Mutating a nanobody against ribosome-binding factor A

The target is ribosome-binding factor A from Chloroflexota, or possibly one domain of that protein.

Target sequence: MDTTVTIEFTSDMEQHLRTLEHELKRIRDVKIDLVEARDHKAPSLFAIEIGKSGERAEKAAQTVAQLLRDFLHTDTAALSHKIISLVTIEGERIDIEPLSVEEIKGIIMAAKEGEY

Starting nanobody sequence: QVQLVESGGALVQPGGSLRLSCAASGFTVSDEYMRWYRQAPGKEREWVAGMVGKSRVTSYEDSVKGRFTISRDDARNTVYLQMNSLKPEDTAVYYCNVYINRHYWGQGTQVTVSS

Modelled complex:
Amino acid sequence: MDTTVTIEFTSDMEQHLRTLEHELKRIRDVKIDLVEARDHKAPSLFAIEIGKSGERAEKAAQTVAQLLRDFLHTDTAALSHKIISLVTIEGERIDIEPLSVEEIKGIIMAAKEGEY
Amino acid sequence: QVQLVESGGALVQPGGSLRLSCAASGFTVSDEYMRWYRQAPGKEREWVAGMVGKSRVTSYEDSVKGRFTISRDDARNTVYLQMNSLKPEDTAVYYCNVYINRHYWGQGTQVTVSS
């Protein structure tokens, strides 16, 4: 079972973690494993697995990208500090705050299964 | 068809500088997540740096931060890696990469840092 990307999530409100977890777990063709930090002030990790199928994988990545961008840039973001970074198995760490949905999807797809 | 051609690799002394180029065709570099990788003898290929599409957000592997800079010339459809303060452990074949419908790789360019 290969993790496509890890989402590092930090927020000053615990309810954001539960909301994000709930929304991510509803996405079809995406497997989510949450690893909560022992200290709620440390980042929590969502290990995301997206299958290898081109069309379904791209749709799943689009849905994840859209969800993350919407979640980060909602009115709740104006009330608190939410930080979302994409982390790949190869060590890429990218804060998504300035990125479009298309750019976030592109990172997710590029992180799928390392080809050499 | 997608093509990537790396160039600029050379033999250089420790502390030196080198600029690599990745000429791309068949797609527009400013629309994609462009990455540099390297592979040292006997080691797995590893990610070095990336630049994200139109936003131009960059990221770097820890050992090259502050020494390497990824940049892009959109008019020439070319990505660069400026490498400063080179060390012997930077010796590797350097590859440009893009994922569109699959990963595409160039042939690589050899960088050797040695006295």

The site lies at the target's C-terminal end. It runs from E90 through the strand G91 to D95 and a loop carrying P98 and L99, then along a helix presenting E103, G106, I107, M109, A110 and E113, and ends in the tail G114 to Y116. It mixes acidic side chains with hydrophobic patches.

Both chains are numbered sequentially, so nanobody positions follow no antibody numbering scheme. The structures here are models, and every effect on binding is a prediction drawn from them. Each trial mutates the template, meaning the best design so far, and is compared with it. All mutations are in the nanobody.

1. Y99L and H103F change CDR3 of the starting design. Y99 rests on target M109 and A110, while H103 hydrogen-bonds to the backbone of target A110 and contacts A110 and E115. The pair is predicted to destabilize the complex strongly, and the variant cannot be placed reliably on the target. Leucine offers less flat surface than tyrosine, and phenylalanine cannot make histidine's hydrogen bond, so either loss could matter.

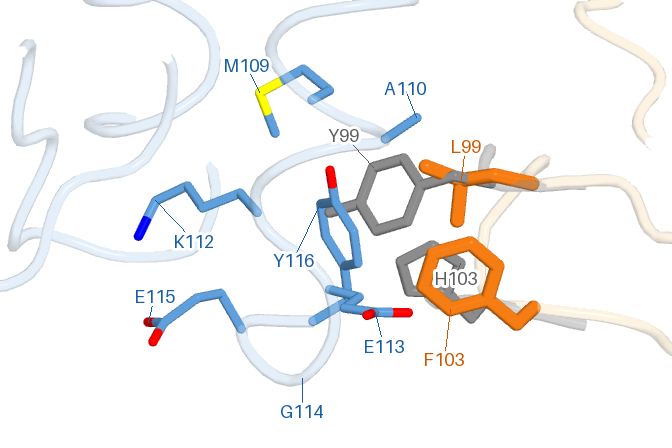
Y99L and H103F near target M109, A110 and E115, with old side chains in gray, new ones in orange and target residues in blue. Dashes in these pictures mark polar contacts in a single prediction; the text goes by what most predictions agree on, which may be fewer bonds.

2. R35K in CDR1 comes with K54H in CDR2. R35 forms salt bridges with target E90 and E92, and the backbone of K54 hydrogen-bonds to target E103. Together the mutations are predicted to stabilize the complex greatly, and this variant becomes the template. K35 keeps the positive charge but bridges only to E92 in this model, while H54 retains the backbone bond. These contacts do not explain the gain, and neither mutation can be credited alone.

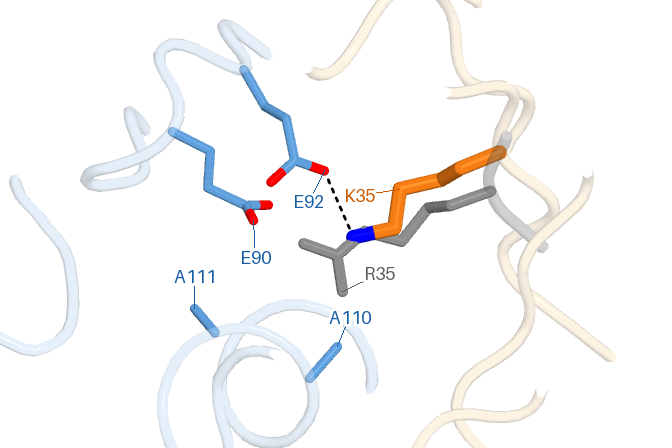
R35K beside target E90 and E92.

3. S59Y enlarges a CDR2 serine that grazes target R93 and I94, and H103W replaces the CDR3 histidine. In the current template, H103 hydrogen-bonds to the backbone of target A110 and G114 and also lies against E115. A large destabilization is predicted, with no dependable binding pose. Tryptophan can still donate a hydrogen bond, but its size may misplace the donor, and tyrosine may crowd the target strand.

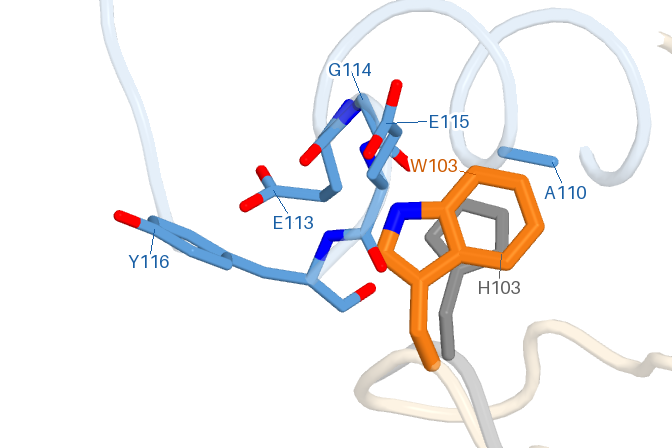
H103W overlaid on the template's pose, near target A110, G114 and E115.

4. Y33V in CDR1 is paired with S55N in CDR2. Y33 hydrogen-bonds to target E92 and lies against E92, I94 and I107, while the backbone of S55 bonds to target E103. The complex is predicted to be much less stable, and its geometry becomes uncertain. Valine lacks both the reach and the hydroxyl with which tyrosine links the target's strand and helix. That is a plausible cause, though asparagine may contribute.

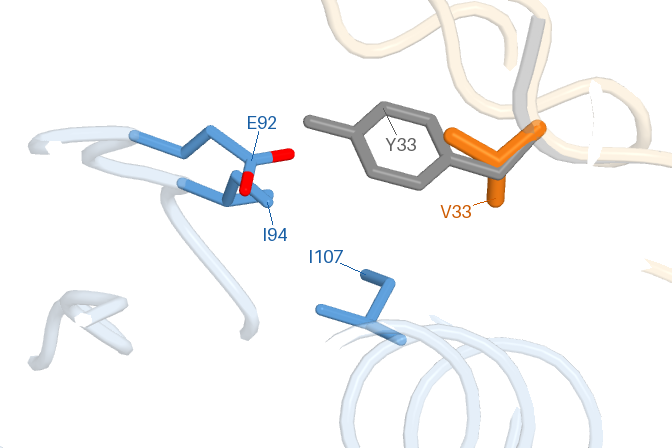
Y33V overlaid on the template's pose, facing target E92, I94 and I107.

5. S55L and Y99W enlarge two side chains. S55 makes its backbone bond to target E103, and Y99 now covers target M109, A110 and E113. This combination is predicted to destabilize the complex severely, leaving no trustworthy arrangement of the chains. Both positions may have little room for added bulk, but their effects cannot be separated.

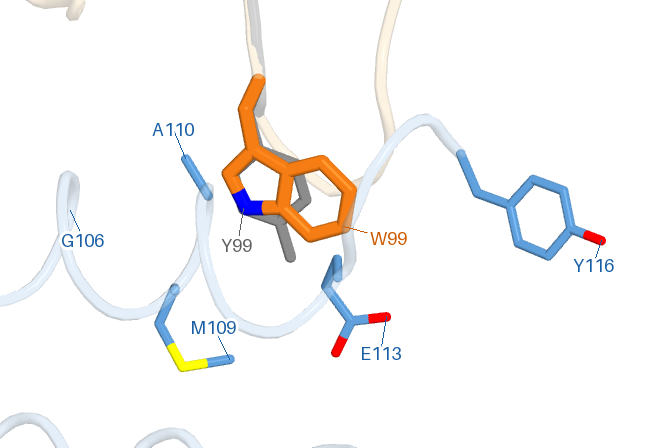
Y99W overlaid on the template's pose, beside target M109, A110 and E113.

6. S55D adds a negative charge at the position bonded to target E103, and Y99F removes the hydroxyl from the ring on target M109, A110 and E113. The prediction is a markedly destabilized complex. F99 keeps all three neighbors, whereas D55 loses the backbone bond and touches target P98. Nanobody V52 also loses contact with E103. Repulsion between aspartate and E103 is a reasonable suspect, although the missing hydroxyl could matter too.

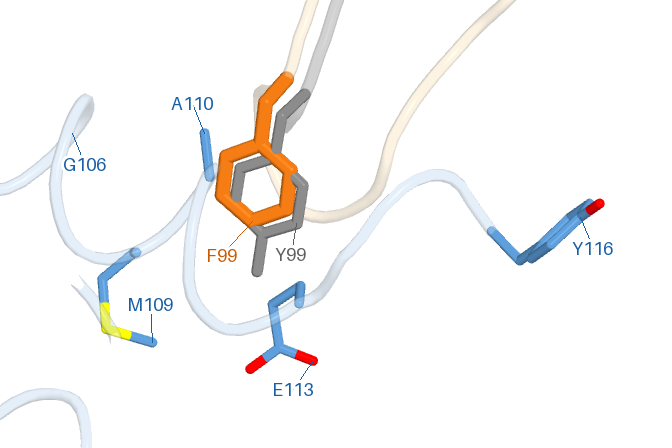
Y99F against target M109, A110 and E113.

7. Y33F and S59N are tried together. Y33 supplies the hydrogen bond to target E92 and the contacts with I94 and I107, while S59 only brushes target R93 and I94. The mutations are predicted to destabilize the complex sharply, and no clear pose emerges. Phenylalanine preserves the ring but cannot bond to E92, which suggests that the hydroxyl matters. The larger residue at position 59 remains an alternative explanation.

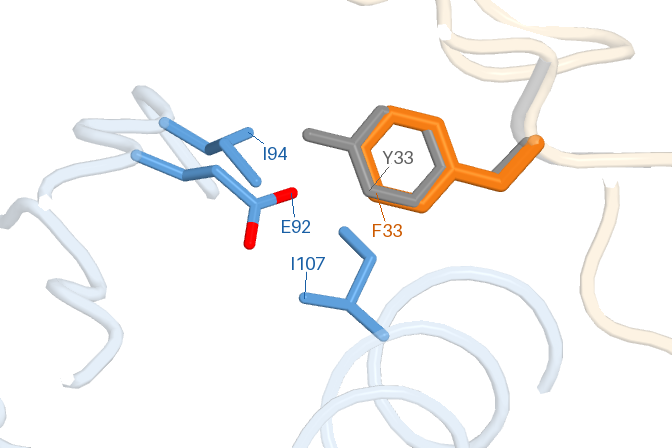
Y33F overlaid on the template's pose, near target E92, I94 and I107.

8. Y33W exchanges the tyrosine on target E92, I94 and I107 for a larger aromatic residue. V57L lengthens a CDR2 valine that sits against target P98 and L99. Predicted stability drops steeply, and the model gives no firm placement. Tryptophan probably cannot put its donor where the tyrosine hydroxyl was, and leucine may fit the target loop less well despite being hydrophobic.

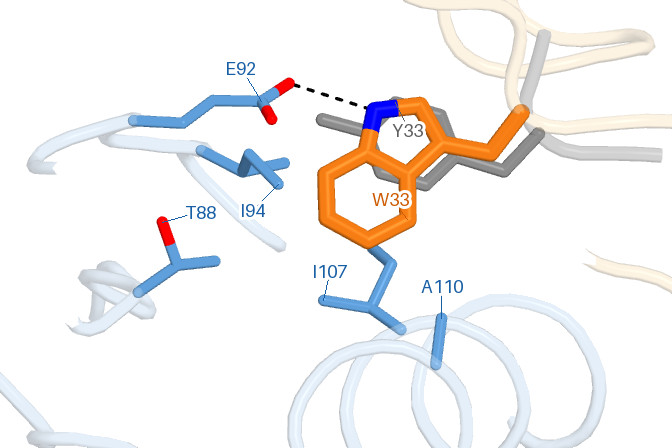
Y33W among target E92, I94, I107 and A110.

9. H54K restores the starting lysine at a position whose backbone bonds to target E103. H103N replaces the histidine bonded to the backbone of target A110 and G114. The result is a strong predicted destabilization, with the binding mode unresolved. Asparagine is polar but lacks histidine's ring and some of its reach. The reversal could also undo part of the gain in trial 2, though this pairing cannot establish that.

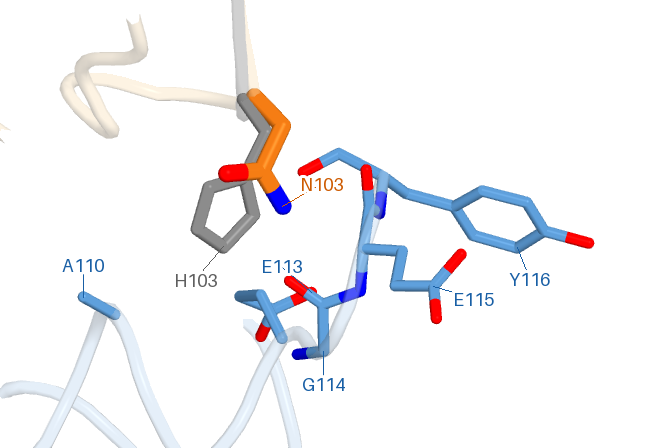
H103N overlaid on the template's pose, near target A110, G114 and E115.

10. S55G and V57Y both alter CDR2, where S55 bonds through its backbone to target E103 and V57 contacts target P98 and L99. They are predicted to destabilize the complex substantially, and the nanobody's position is poorly defined. Glycine may make the loop too flexible, while tyrosine may be too large for the space that valine fills.

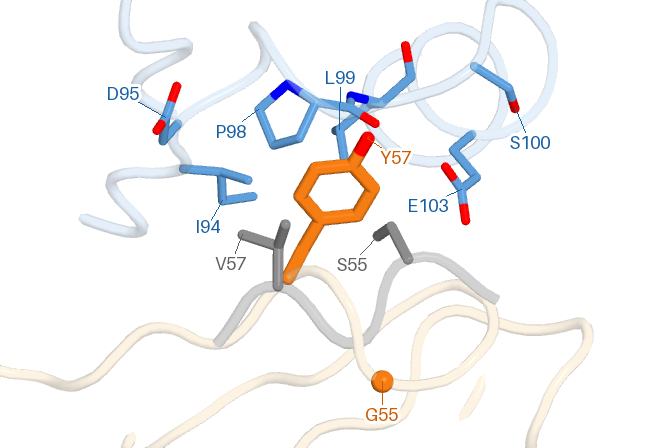
S55G and V57Y overlaid on the template's pose, near target P98, L99 and E103.

11. S55A removes the hydroxyl from the serine whose backbone bonds to target E103. R102K changes a CDR3 arginine that lightly touches target Y116. The pair is predicted to stabilize the complex and is carried forward as the new template. A55 gives up the backbone bond and contacts target P98, while K102 has no persistent partner. Nanobody W47 gains contact with target E90, and V52 loses contact with E103. A small, neutral methyl group may suit the proline, though R102K could share in the gain. Trial 6 showed the same contact changes in CDR2, so the charge or missing hydroxyl there seems a likelier problem than the lost bond.

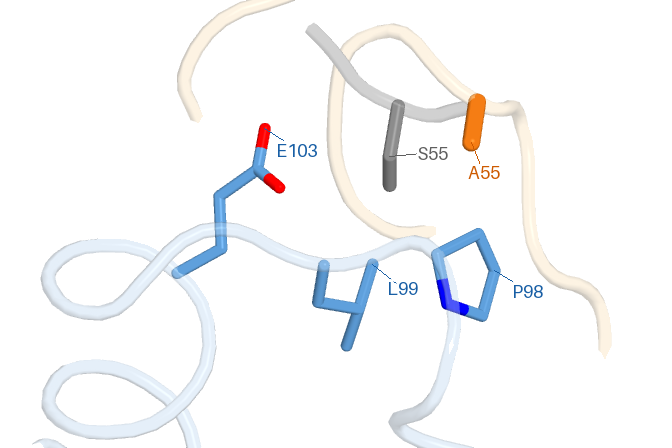
S55A near target P98, L99 and E103.

12. V52T puts a hydroxyl on a CDR2 side chain that contacts target L99 and I107. Y99W enlarges the nanobody's ring on target M109, A110 and E113. A heavily destabilized complex is predicted. W99 retains the same neighbors, but T52 keeps only L99 and loses I107. Threonine is close to valine in shape, so its polarity may be what suits this hydrophobic patch poorly. Tryptophan is not cleared, since it also appears in trial 5.

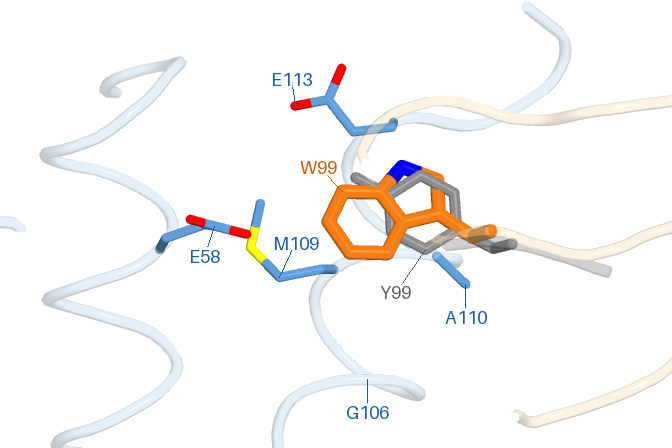
Y99W beside target M109, A110 and E113.

13. S59L and Y99L introduce two leucines. In this template, S59 hydrogen-bonds to the backbone of target R93, and Y99 still lies on target M109, A110 and E113. The two are predicted to destabilize the complex greatly, and no credible pose remains. A leucine side chain can reproduce neither the serine's hydrogen bond nor the tyrosine's flat face, so both changes may be costly.

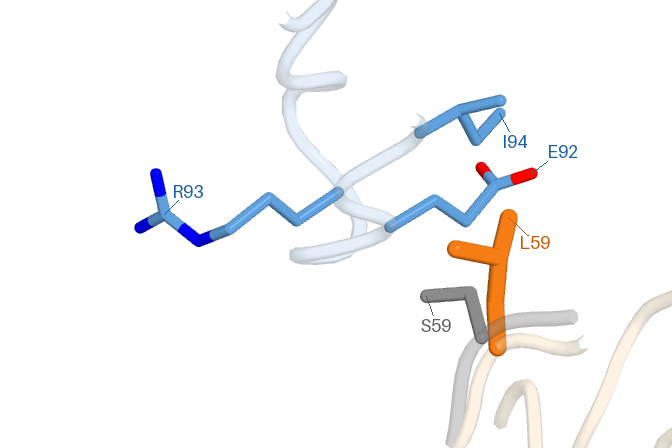
S59L overlaid on the template's pose, beside target E92, R93 and I94.

14. D31N in CDR1 and G53L in CDR2 change residues that each make only glancing contact with target E103. The variant is predicted to be far less stable as a complex. N31 remains marginal, and L53 finds no lasting partner. Nanobody H54 loses its backbone bond to E103, while V52 trades target I107 for E103. These shifts on both sides of position 53 suggest that leucine distorts the loop, though D31N is not tested alone.

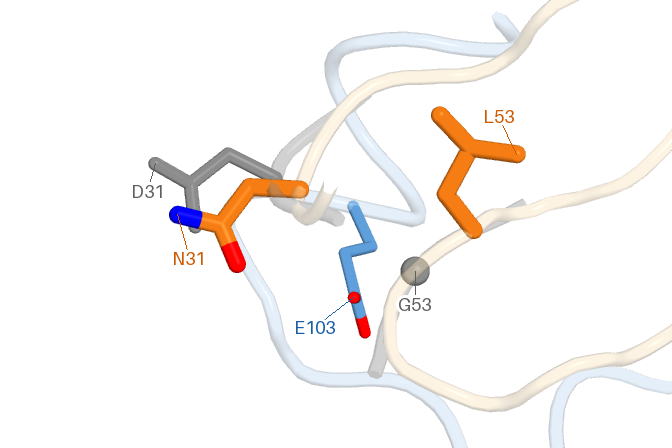
D31N and G53L near target E103.

15. K35E reverses the charge of a lysine that now forms salt bridges with both target E90 and E92. G53D adds an acid where glycine skims target E103. These mutations are predicted to destabilize the complex severely, and the model cannot settle on a pose. Each puts a negative charge near target glutamates, making repulsion a likely cause, along with the loss of the salt bridges.

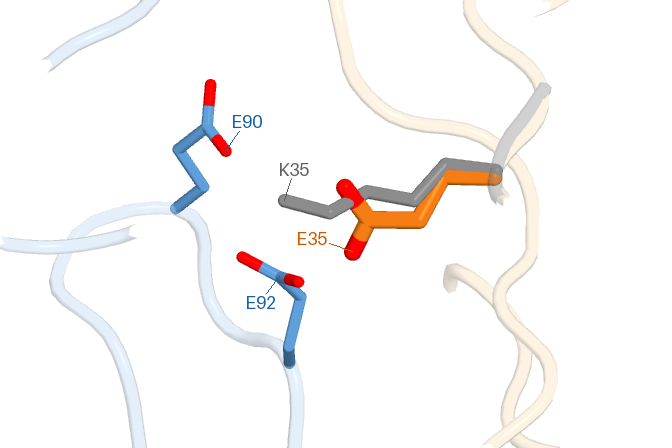
K35E overlaid on the template's pose, facing target E90 and E92.

16. S30R changes a CDR1 serine at the fringe of target E103, and Y99G removes the side chain covering target M109, A110 and E113. The predicted destabilization is large, and the orientation of the nanobody is uncertain. Arginine could in principle pair with E103, but any such benefit is probably outweighed by uncovering the helix and loosening CDR3.

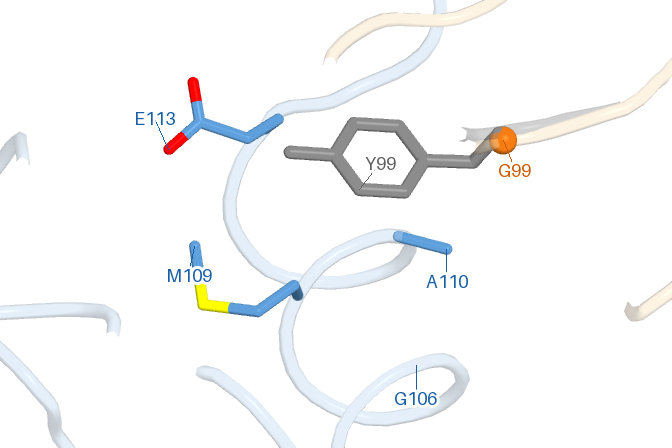
Y99G overlaid on the template's pose, near target M109, A110 and E113.

17. V57I adds one methyl group against target P98 and L99. H103Q substitutes glutamine for the histidine bonded to the backbone of target A110 and G114. The complex is predicted to lose much of its stability, with no well-supported pose. Flexible glutamine may hold the end of the helix less well than a rigid ring, or even isoleucine may be too large at position 57.

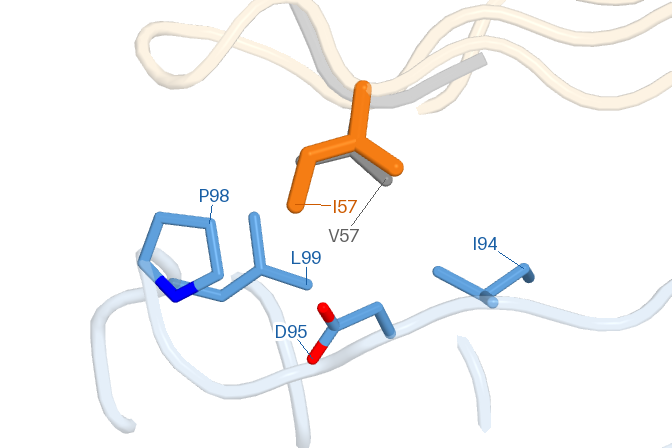
V57I overlaid on the template's pose, beside target P98 and L99.

18. S30Y enlarges the serine at the edge of target E103, and Y33L replaces the tyrosine on target E92, I94 and I107. This pair is predicted to destabilize the complex strongly, and a reliable placement is lacking. Leucine could suit the two isoleucines, but like valine and phenylalanine it cannot hydrogen-bond to E92. A cost from the bulk at position 30 is also possible.

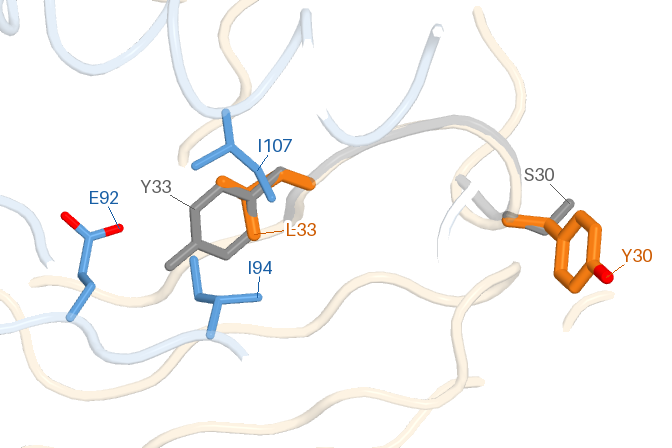
S30Y and Y33L overlaid on the template's pose, with target E92, I94 and I107.

The best design is the template from trial 11, carrying R35K, K54H, S55A and R102K. It is predicted to form a much more stable complex than the starting nanobody, and its interface is modeled with confidence.

Final nanobody sequence: QVQLVESGGALVQPGGSLRLSCAASGFTVSDEYMKWYRQAPGKEREWVAGMVGHARVTSYEDSVKGRFTISRDDARNTVYLQMNSLKPEDTAVYYCNVYINKHYWGQGTQVTVSS

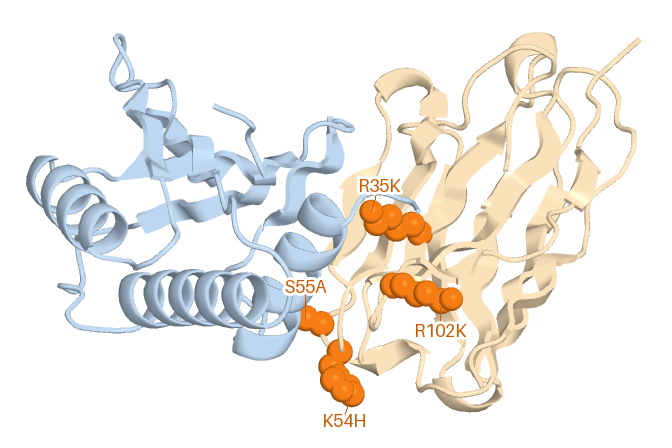
The whole final complex, with the target in pale blue, the nanobody in pale orange and side chains that differ from the start as orange spheres.

The predictions favor a binder that answers the target's acidic strand with positive charge and hydroxyl groups. Nanobody K35 pairs with target E90 and E92, Y33 bonds to E92 while covering I94 and I107, and S59 bonds to the R93 backbone. The nanobody framework contributes Y37, bonded to target E90, and W47, lying over target E90 to E92.

Around target P98, L99 and I107, the models favor compact nonpolar side chains, supplied by nanobody V52, A55 and V57. They also favor glycine at nanobody position 53, next to the backbone bond from H54 to target E103. Farther along, nanobody Y99 covers target M109, A110 and E113, H103 bonds to the backbone of target A110 and G114, and W105 bonds to that of target E115.

Because every trial changes two residues, preferences at single positions remain inferences. The predictions argue against acids facing target E90, E92 or E103, a polar group at nanobody position 52, and extra bulk at 53, 55, 57 or 59. They also favor keeping nanobody Y33, Y99 and H103, since every variant that replaces one of them, even conservatively, is predicted to destabilize the complex.